Lecture notes: a minibinder against a DUF6099 family protein

The target is a DUF6099 family protein from unclassified Kitasatospora, and the binder is a small helical protein.

Target sequence: MEALRLIRRARHALAEARHVPDVLAEARQAALLTEAVGARLAELEDDGLTGLGQQLSEAGAHAAVCLDRSVVRAAVLNGGRAGRLTELGDPATALGELDGLLRDVGETLVVLACGADTESLYWTCIDGVDAVSECKDLTGLLRKAASRAEEAARAAGPGRGEAAPAGRGSPILVVRLGPPGEGGPAEGVPDYRAPGAVGAAEVSVPAG

Starting binder sequence: RRRLKEILYFLYKAFKELGFSWDSVNSPEFKRAFRNFIFSVIDFLEDGDDSLTGSDDIKEFIREEASSFVSYFKSLKRR

In silico complex, binder last:
């Protein structure tokens, strides 16, 4: 299944979770999906994405460990949504939706911390927030790198056999602030829209 | 970020004393008020002087904002 669809399903499931064990289970599933997305980005073997993708994968795995409690484990029944990831799809789009999922998880964990019944649950949520915040920061860096990679690929032009020069390429010269010298690096990356596929995920709808 | 954790721990203890639970805080009203509270805290911390880090002024701001937030939500629960 494509990453975008899995991430959207994760966001919906998190929003529908009612009980604490189910909330924690969905938060852990989101971390595992983040790990899987990071691994897919690292497999693209794009110099701008490989290192950040590996870091995102490791950060997602760490977040999942932080959220792996016996009560959460008892509530997790239907396996890994992450295990269904078969293709990344458009990285810019996937990373944008992932940023939204990570925001939703972080907010949910903060709220759960405020309503925690035990100090152990409180600290689980706080540790989860820290780990998810790292994932979100890396997702932002990846969105920026993906924007640069897309601009560089567009500037490289025929070197890539750019069969999809949507507008014959002319208006796509932004990255090429310089000539295509092989993928002249872009400046003026819109913001932290990282890498690969995401670009300016939620804000990049027009730029994407 | 350490400042936010101090605020959250204060809120956790305050809500636990008031008998609040996940059901109490998992509501649109709480989430909206909480988001406004966090944005206020973040704005204060971003505009703060680095020399104020860990100062009594920051602690007092956090205490006042957190107490106001708790009082607001407590009044909503009473109706």
């Amino acid at each position: 299944m494509e990453a975008l669809r899995l991430i959207r399903r994760a966001r919906h499931a998190l929003a529908e979770a009612r009980h604490v064990p189910d909330v924690l289970a969905e938060a852990r599933q989101a971390a595992l999906l983040t790990e899987a997305v990071g691994a897919r980005l690292a497999e693209l073997e794009d110099d701008g994405l490989t290192g950040l993708g590996q870091q995102l994968s490791e950060a997602g795995a760490h977040a999942a460990v932080c959220l792996d409690r016996s009560v959460v484990r008892a509530a997790v029944l239907n396996g890994g949504r992450a295990g269904r990831l078969t293709e990344l799809g458009d990285p810019a789009t996937a990373l944008g939706e992932l940023d939204g999922l990570l925001r939703d998880v972080g907010e949910t964990l903060v709220v759960l911390a405020c309503g925690a019944d035990t100090e152990s649950l409180y600290w689980t949520c706080i540790d989860g927030v820290d780990a998810v915040s790292e994932c979100k920061d890396l997702t932002g860096l990846l969105r920026k790198a993906a924007s640069r990679a897309e601009e560089a690929a567009r500037a490289a032009g025929p070197g890539r056999g750019e069969a999809a020069p949507a507008g014959r390429g002319s208006p796509i010269l932004v990255v090429r602030l310089g000539p295509p010298g092989e993928g002249g690096p872009a400046e003026g990356v819109p913001d932290y829209r990282a890498p690969g596929a995401v670009g300016a995920a939620e804000v990049s709808v027009p730029a994407g | 970020r350490r400042r936010l954790k101090e605020i959250l721990y204060f809120l956790y203890k305050a809500f636990k004393e008031l008998g609040f639970s996940w059901d109490s805080v998992n509501s649109p009203e709480f989430k909206r008020a909480f988001r406004n509270f966090i944005f206020s805290v973040i704005d204060f911390l971003e505009d703060g002087d680095d020399s104020l880090t860990g100062s009594d002024d920051i602690k007092e701001f956090i205490r006042e904002e957190a107490s106001s937030f708790v009082s607001y939500f407590k009044s909503l629960k009473r109706r």

Every structure and every binding effect described here was computed; nothing was measured in a laboratory.

1. The first variant carried two mutations, leucine 11 to alanine in helix 1 and tyrosine 72 to phenylalanine in helix 3. It was computed to be favorable compared with the starting design. Leu11 had rested against the target's Cys114, which Ala11 only grazed. Tyr72 had no steady partner, whereas Phe72 settled against the target's Tyr192. Phenylalanine lacks tyrosine's hydroxyl, so it may suit that aromatic neighbor better, but the binder also shifted and the two mutations were not separated. Both were carried forward into the working design.

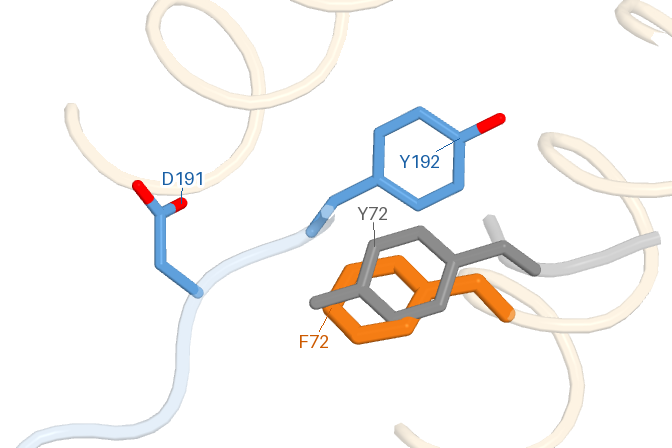
Tyrosine 72 to phenylalanine near the target's Asp191 and Tyr192, with the old side chain in gray, the new one in orange and the target's residues in blue. Dashes in these pictures mark polar contacts in a single prediction; the text goes by what most predictions agree on, which may be fewer bonds.

2. Next came phenylalanine 34 to tryptophan in helix 2, together with phenylalanine 61 to leucine in helix 3. Predicted affinity was far lower than for the working design, which stayed as it was. Phe34 had been in contact with the target's Val110, Val111 and Cys114, while Phe61 merely brushed Gly196. The model could not place this variant reliably, so its new contacts cannot be read. Tryptophan's extra bulk may have been too much for the space Phe34 filled, though the pair leaves the blame unassigned.

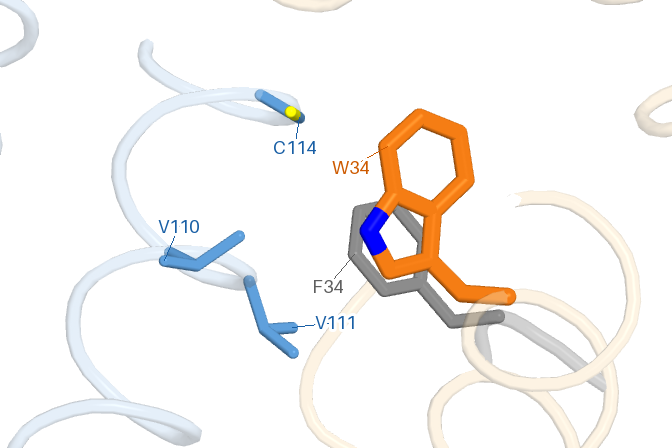
Phenylalanine 34 to tryptophan, with the variant laid onto the earlier pose near the target's Val110, Val111 and Cys114.

3. Two serines were then replaced: serine 40 to asparagine in helix 2 and serine 68 to asparagine in helix 3. The calculation put this variant level with the working design, and neither mutation was kept. Ser40 had only skimmed the target's Ala194 and Ala197; the side chain of Asn40 hydrogen-bonded to the backbone of Arg193. Residue 68 moved its contact from Pro195 to Tyr192, and the binder's Glu65 gained hydrogen bonds to Tyr192. The added polar contacts may simply have replaced equally good ones with water.

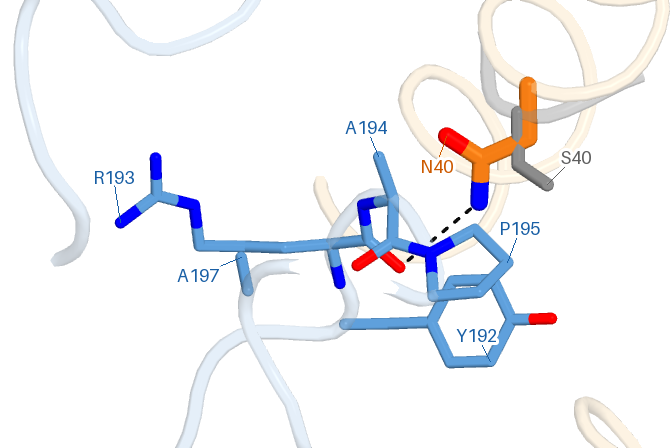
Serine 40 to asparagine near the target's Tyr192, Arg193, Ala194, Pro195 and Ala197.

4. This variant combined phenylalanine 39 to tyrosine in helix 2 with glutamate 65 to leucine in helix 3. It was disfavored by the calculation, and the working design was retained. Beforehand, Phe39 lay against the target's Pro180 and Glu65 against Pro195. No dependable arrangement was predicted afterwards, so the contacts do not explain the loss, nor can it be pinned on either mutation.

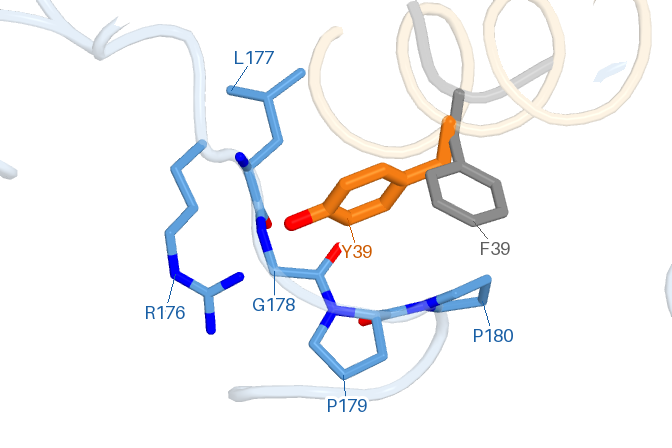
Phenylalanine 39 to tyrosine, with the variant laid onto the earlier pose near the target's Arg176, Leu177, Gly178, Pro179 and Pro180.

5. A single mutation followed, tryptophan 22 to tyrosine, in the loop after helix 1. By the model, the variant was less likely to bind than the working design, so Trp22 stayed. The tryptophan side chain had hydrogen-bonded to the backbone of the target's Val111 and lain against Val111, Cys114 and Gly115. Tyr22 kept only the contact with Gly115. The smaller aromatic ring probably covered less of this surface.

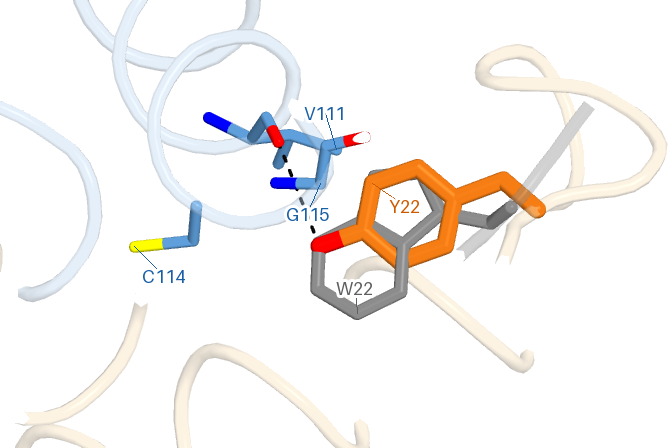
Tryptophan 22 to tyrosine, with the old binder laid onto the new pose near the target's Val111, Cys114 and Gly115.

6. Here tyrosine 12 in helix 1 was changed to asparagine, alone. Predicted affinity increased greatly over the working design, and Asn12 was carried forward. Tyr12 had touched the target's Ala116, Thr118, Glu119 and Tyr122, with its side chain hydrogen-bonded to the backbone of Glu119. The Asn12 side chain instead hydrogen-bonded to the backbone of Ala113 and Ala116, and rested on Cys114 and Tyr122. A compact, polar side chain plausibly suits this stretch of exposed backbone. The binder shifted as well: Trp22 regained a hydrogen bond to the backbone of Arg18, while Phe15 lost its contact with Cys114.

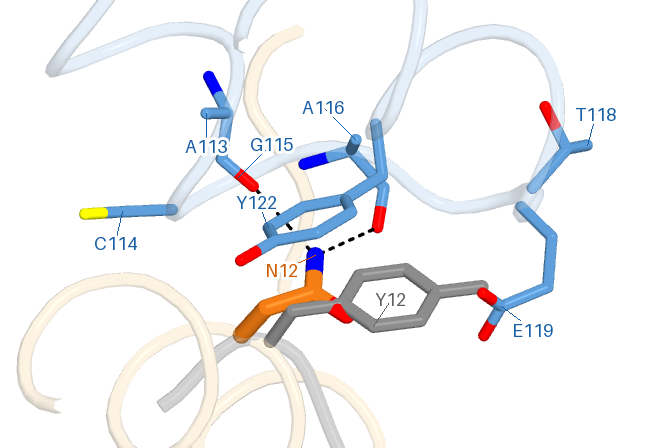
Tyrosine 12 to asparagine near the target's Ala113, Cys114, Gly115, Ala116, Thr118, Glu119 and Tyr122.

7. Leucine 8 to lysine in helix 1 was paired with phenylalanine 39 to alanine in helix 2. The pair was computed to be strongly unfavorable, leaving the working design unchanged. Leu8 had sat against the target's Val110 and Ile126, and Phe39 against Glu107, Val110 and Val111. The variant had no trustworthy predicted placement. A likely reason is that a charge went in, and an aromatic ring came out, beside largely greasy target residues; how much each contributed is unknown.

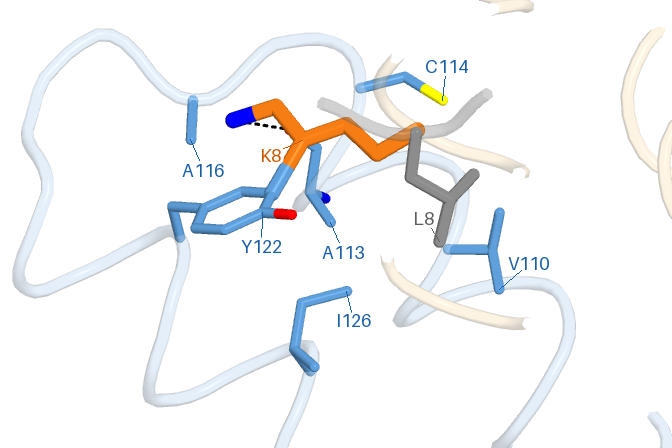
Leucine 8 to lysine near the target's Val110, Ala113, Cys114, Ala116, Tyr122 and Ile126.

8. Arginine 1 to serine, at the binder's start, was combined with alanine 11 to leucine in helix 1. The calculation favored this variant over the working design, and both mutations were carried forward, restoring the original leucine at position 11. Neither Arg1 nor Ser1 had a steady target contact. Residue 11 lay against the target's Cys114 before and after, and leucine may fill that space more fully. After a shift in pose, Ile38 reached Val111, but Asp23 came near the like-charged Asp117. The gain cannot be credited to one mutation.

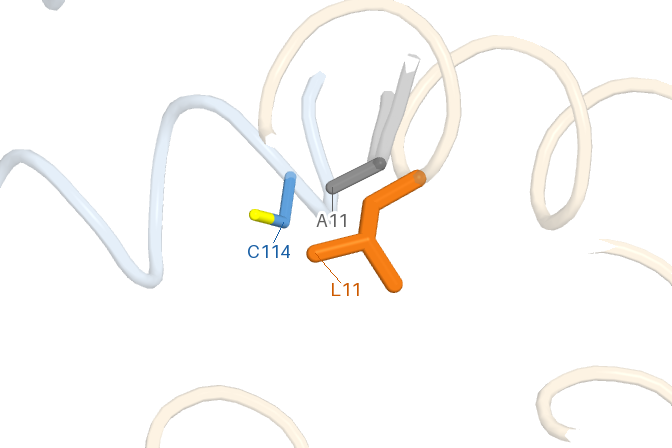
Alanine 11 to leucine near the target's Cys114.

9. Phenylalanine 15 in helix 1 was mutated to leucine, with nothing else altered. Predicted affinity was far lower, and Phe15 was retained. Both side chains only skimmed the target's Cys114, so direct contact does not account for so large a drop. The shifted pose did lose the salt bridge from Lys16 to Glu119 and the contact of Phe34 with Val111, which may be part of the cause.

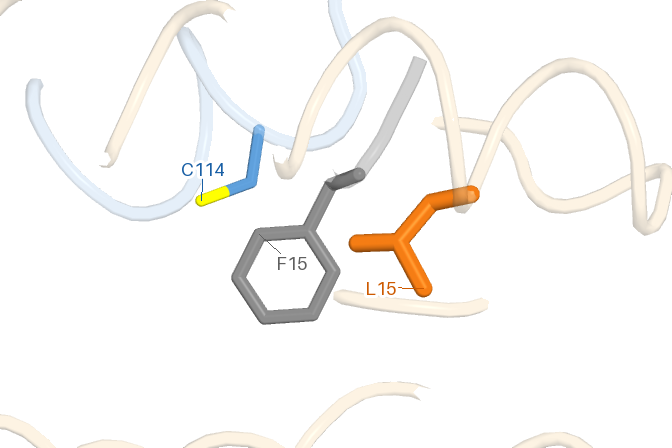
Phenylalanine 15 to leucine, with the old binder laid onto the new pose near the target's Cys114.

10. Both mutations in this variant fell in helix 2: phenylalanine 34 to leucine and asparagine 36 to aspartate. It was much less likely to bind, by the model, and the working design stood. Leu34 kept the contacts with the target's Val111 and Cys114 but lost the one with Gly115. Asn36 had touched nothing steadily, whereas Asp36 came close to Asp191. Repulsion between those two negative charges may have hurt, alongside the smaller side chain at 34.

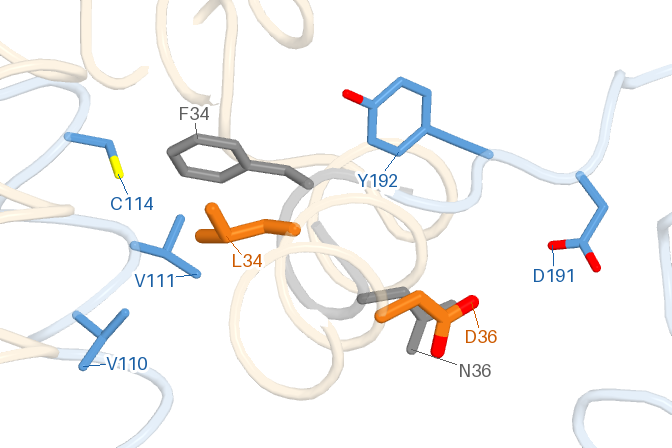
Phenylalanine 34 to leucine and asparagine 36 to aspartate, with the old binder laid onto the new pose near the target's Val110, Val111, Cys114, Asp191 and Tyr192.

11. Tryptophan 22 to tyrosine was tried again, now beside Asn12 and Leu11. This time predicted affinity was about the same as for the working design, which was left unchanged. Tyr22 kept the contacts with the target's Val20, Val111 and Leu112 and the backbone-to-backbone hydrogen bond with Gly115, but lost the side-chain hydrogen bond to the backbone of Arg18. Nearby, Asp23 gained a hydrogen bond to the backbone of Val20, which may have compensated.

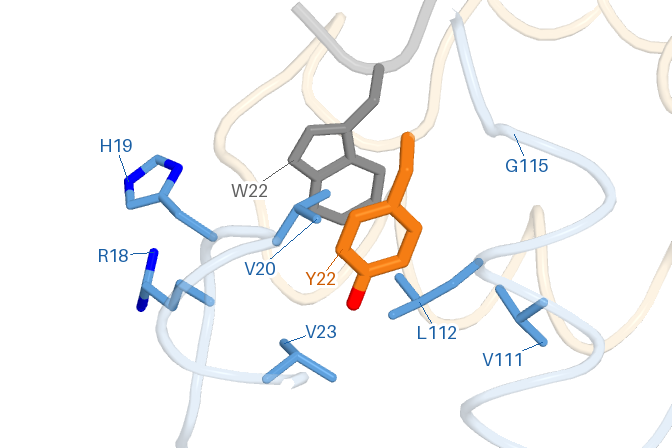
Tryptophan 22 to tyrosine near the target's Arg18, His19, Val20, Val23, Val111, Leu112 and Gly115.

12. Leucine 11 to alanine returned, joined by phenylalanine 34 to methionine. The variant was heavily disfavored by the calculation, and neither mutation was kept. Ala11 only brushed the target's Cys114, and Met34 held on to Val111 while losing Cys114 and Gly115. Trimming two neighboring greasy side chains probably thinned the cover over Cys114, even though Phe15 moved onto it. The two effects remain entangled.

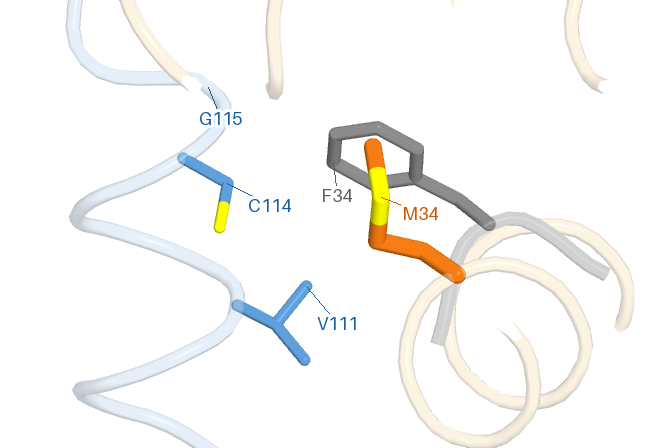
Phenylalanine 34 to methionine near the target's Val111, Cys114 and Gly115.

13. Leucine 8 to glycine was made together with phenylalanine 61 to leucine. Predicted affinity decreased, so the working design was kept. Leu8 had rested against the target's Val110 and Ile126; Gly8, having no side chain to offer, merely grazed Cys114 and Tyr122. Position 61 had no steady target contact in either form. That makes the lost leucine at 8 the likelier cause, though not a proven one.

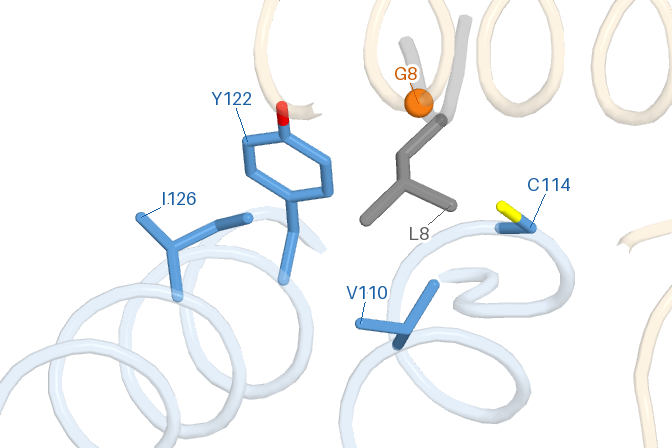
Leucine 8 to glycine near the target's Val110, Cys114, Tyr122 and Ile126.

14. Phenylalanine 34 to isoleucine and isoleucine 38 to methionine were introduced together in helix 2. The result was computed to be far less favorable than the working design, which remained in place. Ile34 only skimmed the target's Val110, Val111 and Cys114, and Met38 lost Ile38's contacts with Val111 and Cys114. Weaker greasy contact is a reasonable explanation, shared between the two positions.

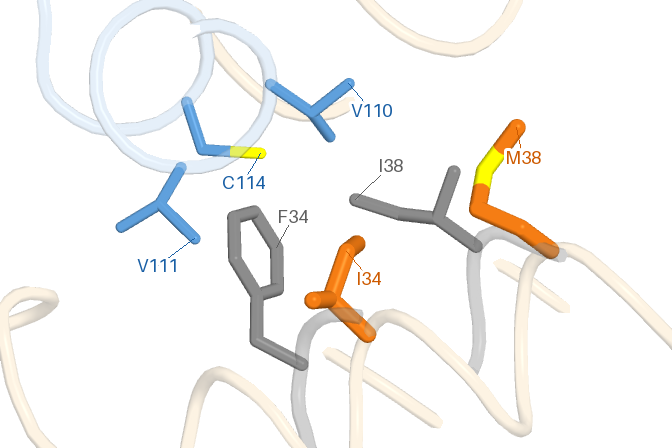
Phenylalanine 34 to isoleucine and isoleucine 38 to methionine, with the old binder laid onto the new pose near the target's Val110, Val111 and Cys114.

15. Alanine 33 to leucine and arginine 35 to lysine, also in helix 2, formed the next variant. Its predicted affinity was far lower, and neither mutation was adopted. Yet Leu33 gained contacts with the target's Val189, Asp191 and Tyr192, while Lys35 kept the salt bridge with Glu107 and added a hydrogen bond to the backbone of Leu177. These local contacts do not explain the loss. Elsewhere, Phe34 came away from Gly115 and Ile38 from Val111.

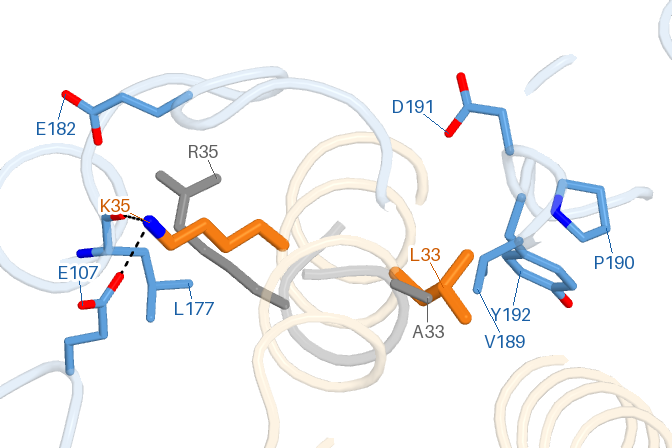
Arginine 35 to lysine and alanine 33 to leucine, with the old binder laid onto the new pose near the target's Glu107, Leu177, Glu182, Val189, Pro190, Asp191 and Tyr192.

16. Arginine 35 to glutamine was paired with isoleucine 42 to arginine. By the model, this variant was far less likely to bind, and the working design was unchanged. Gln35 still touched the target's Glu107, but a neutral side chain cannot form the salt bridge that Arg35 made. Ile42 had only grazed Val110, and Arg42 touched nothing steadily. The missing charge pair is a plausible cause, but Lys16 also lost its salt bridge with Glu119.

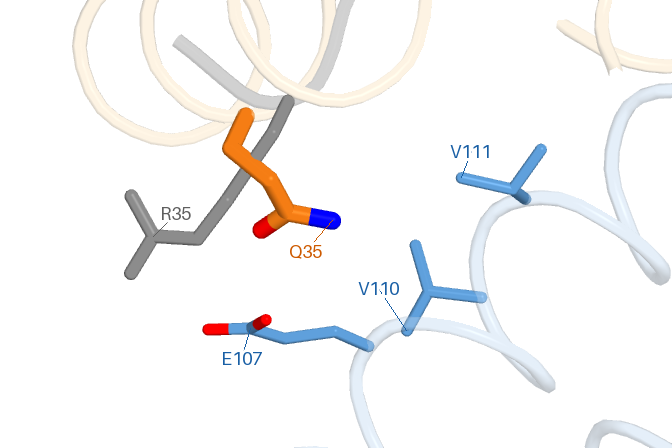
Arginine 35 to glutamine, with the old binder laid onto the new pose near the target's Glu107, Val110 and Val111.

The overall best was the design set by variant 8, with a far higher predicted affinity than the starting design. It differs from the start by serine 1, asparagine 12 and phenylalanine 72.

Final binder sequence: SRRLKEILYFLNKAFKELGFSWDSVNSPEFKRAFRNFIFSVIDFLEDGDDSLTGSDDIKEFIREEASSFVSFFKSLKRR

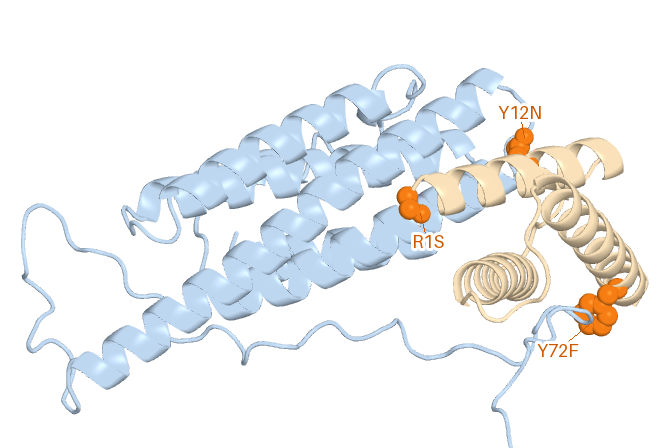
The whole final complex, with the target in pale blue, the binder in pale orange and the side chains that differ from the start as orange spheres.

What this target wants, according to the predictions, is a greasy core framed by polar and charged contacts. The clearest lesson is at position 12, where asparagine alone, reaching the backbone of the target's Ala113 and Ala116, was strongly favored over tyrosine. Position 15 favored phenylalanine over leucine, for reasons the contacts do not show.

Around the target's Val110, Val111 and Cys114, the predictions favored phenylalanine at 34. Tryptophan, leucine, methionine and isoleucine all did far worse there, though always with a second mutation. Leucine at 8 and phenylalanine at 39 also look worth keeping, with the same caution. Position 11 is less settled: alanine appeared in both better and worse variants, and leucine is in the final design. Position 22 called for an aromatic side chain, with tryptophan better than tyrosine in one setting and level with it in another.

At the edges, arginine at 35 paired with Glu107, and both replacements fell in far weaker variants. Lys5 and Lys16 faced Asp130 and Glu119 in the final model but were never varied. Phenylalanine at 72 offered a contact for Tyr192. The predictions advise against a charge or a missing side chain at 8, shrinking or enlarging residue 34, and placing an acid near Asp191, although none of these was tested alone.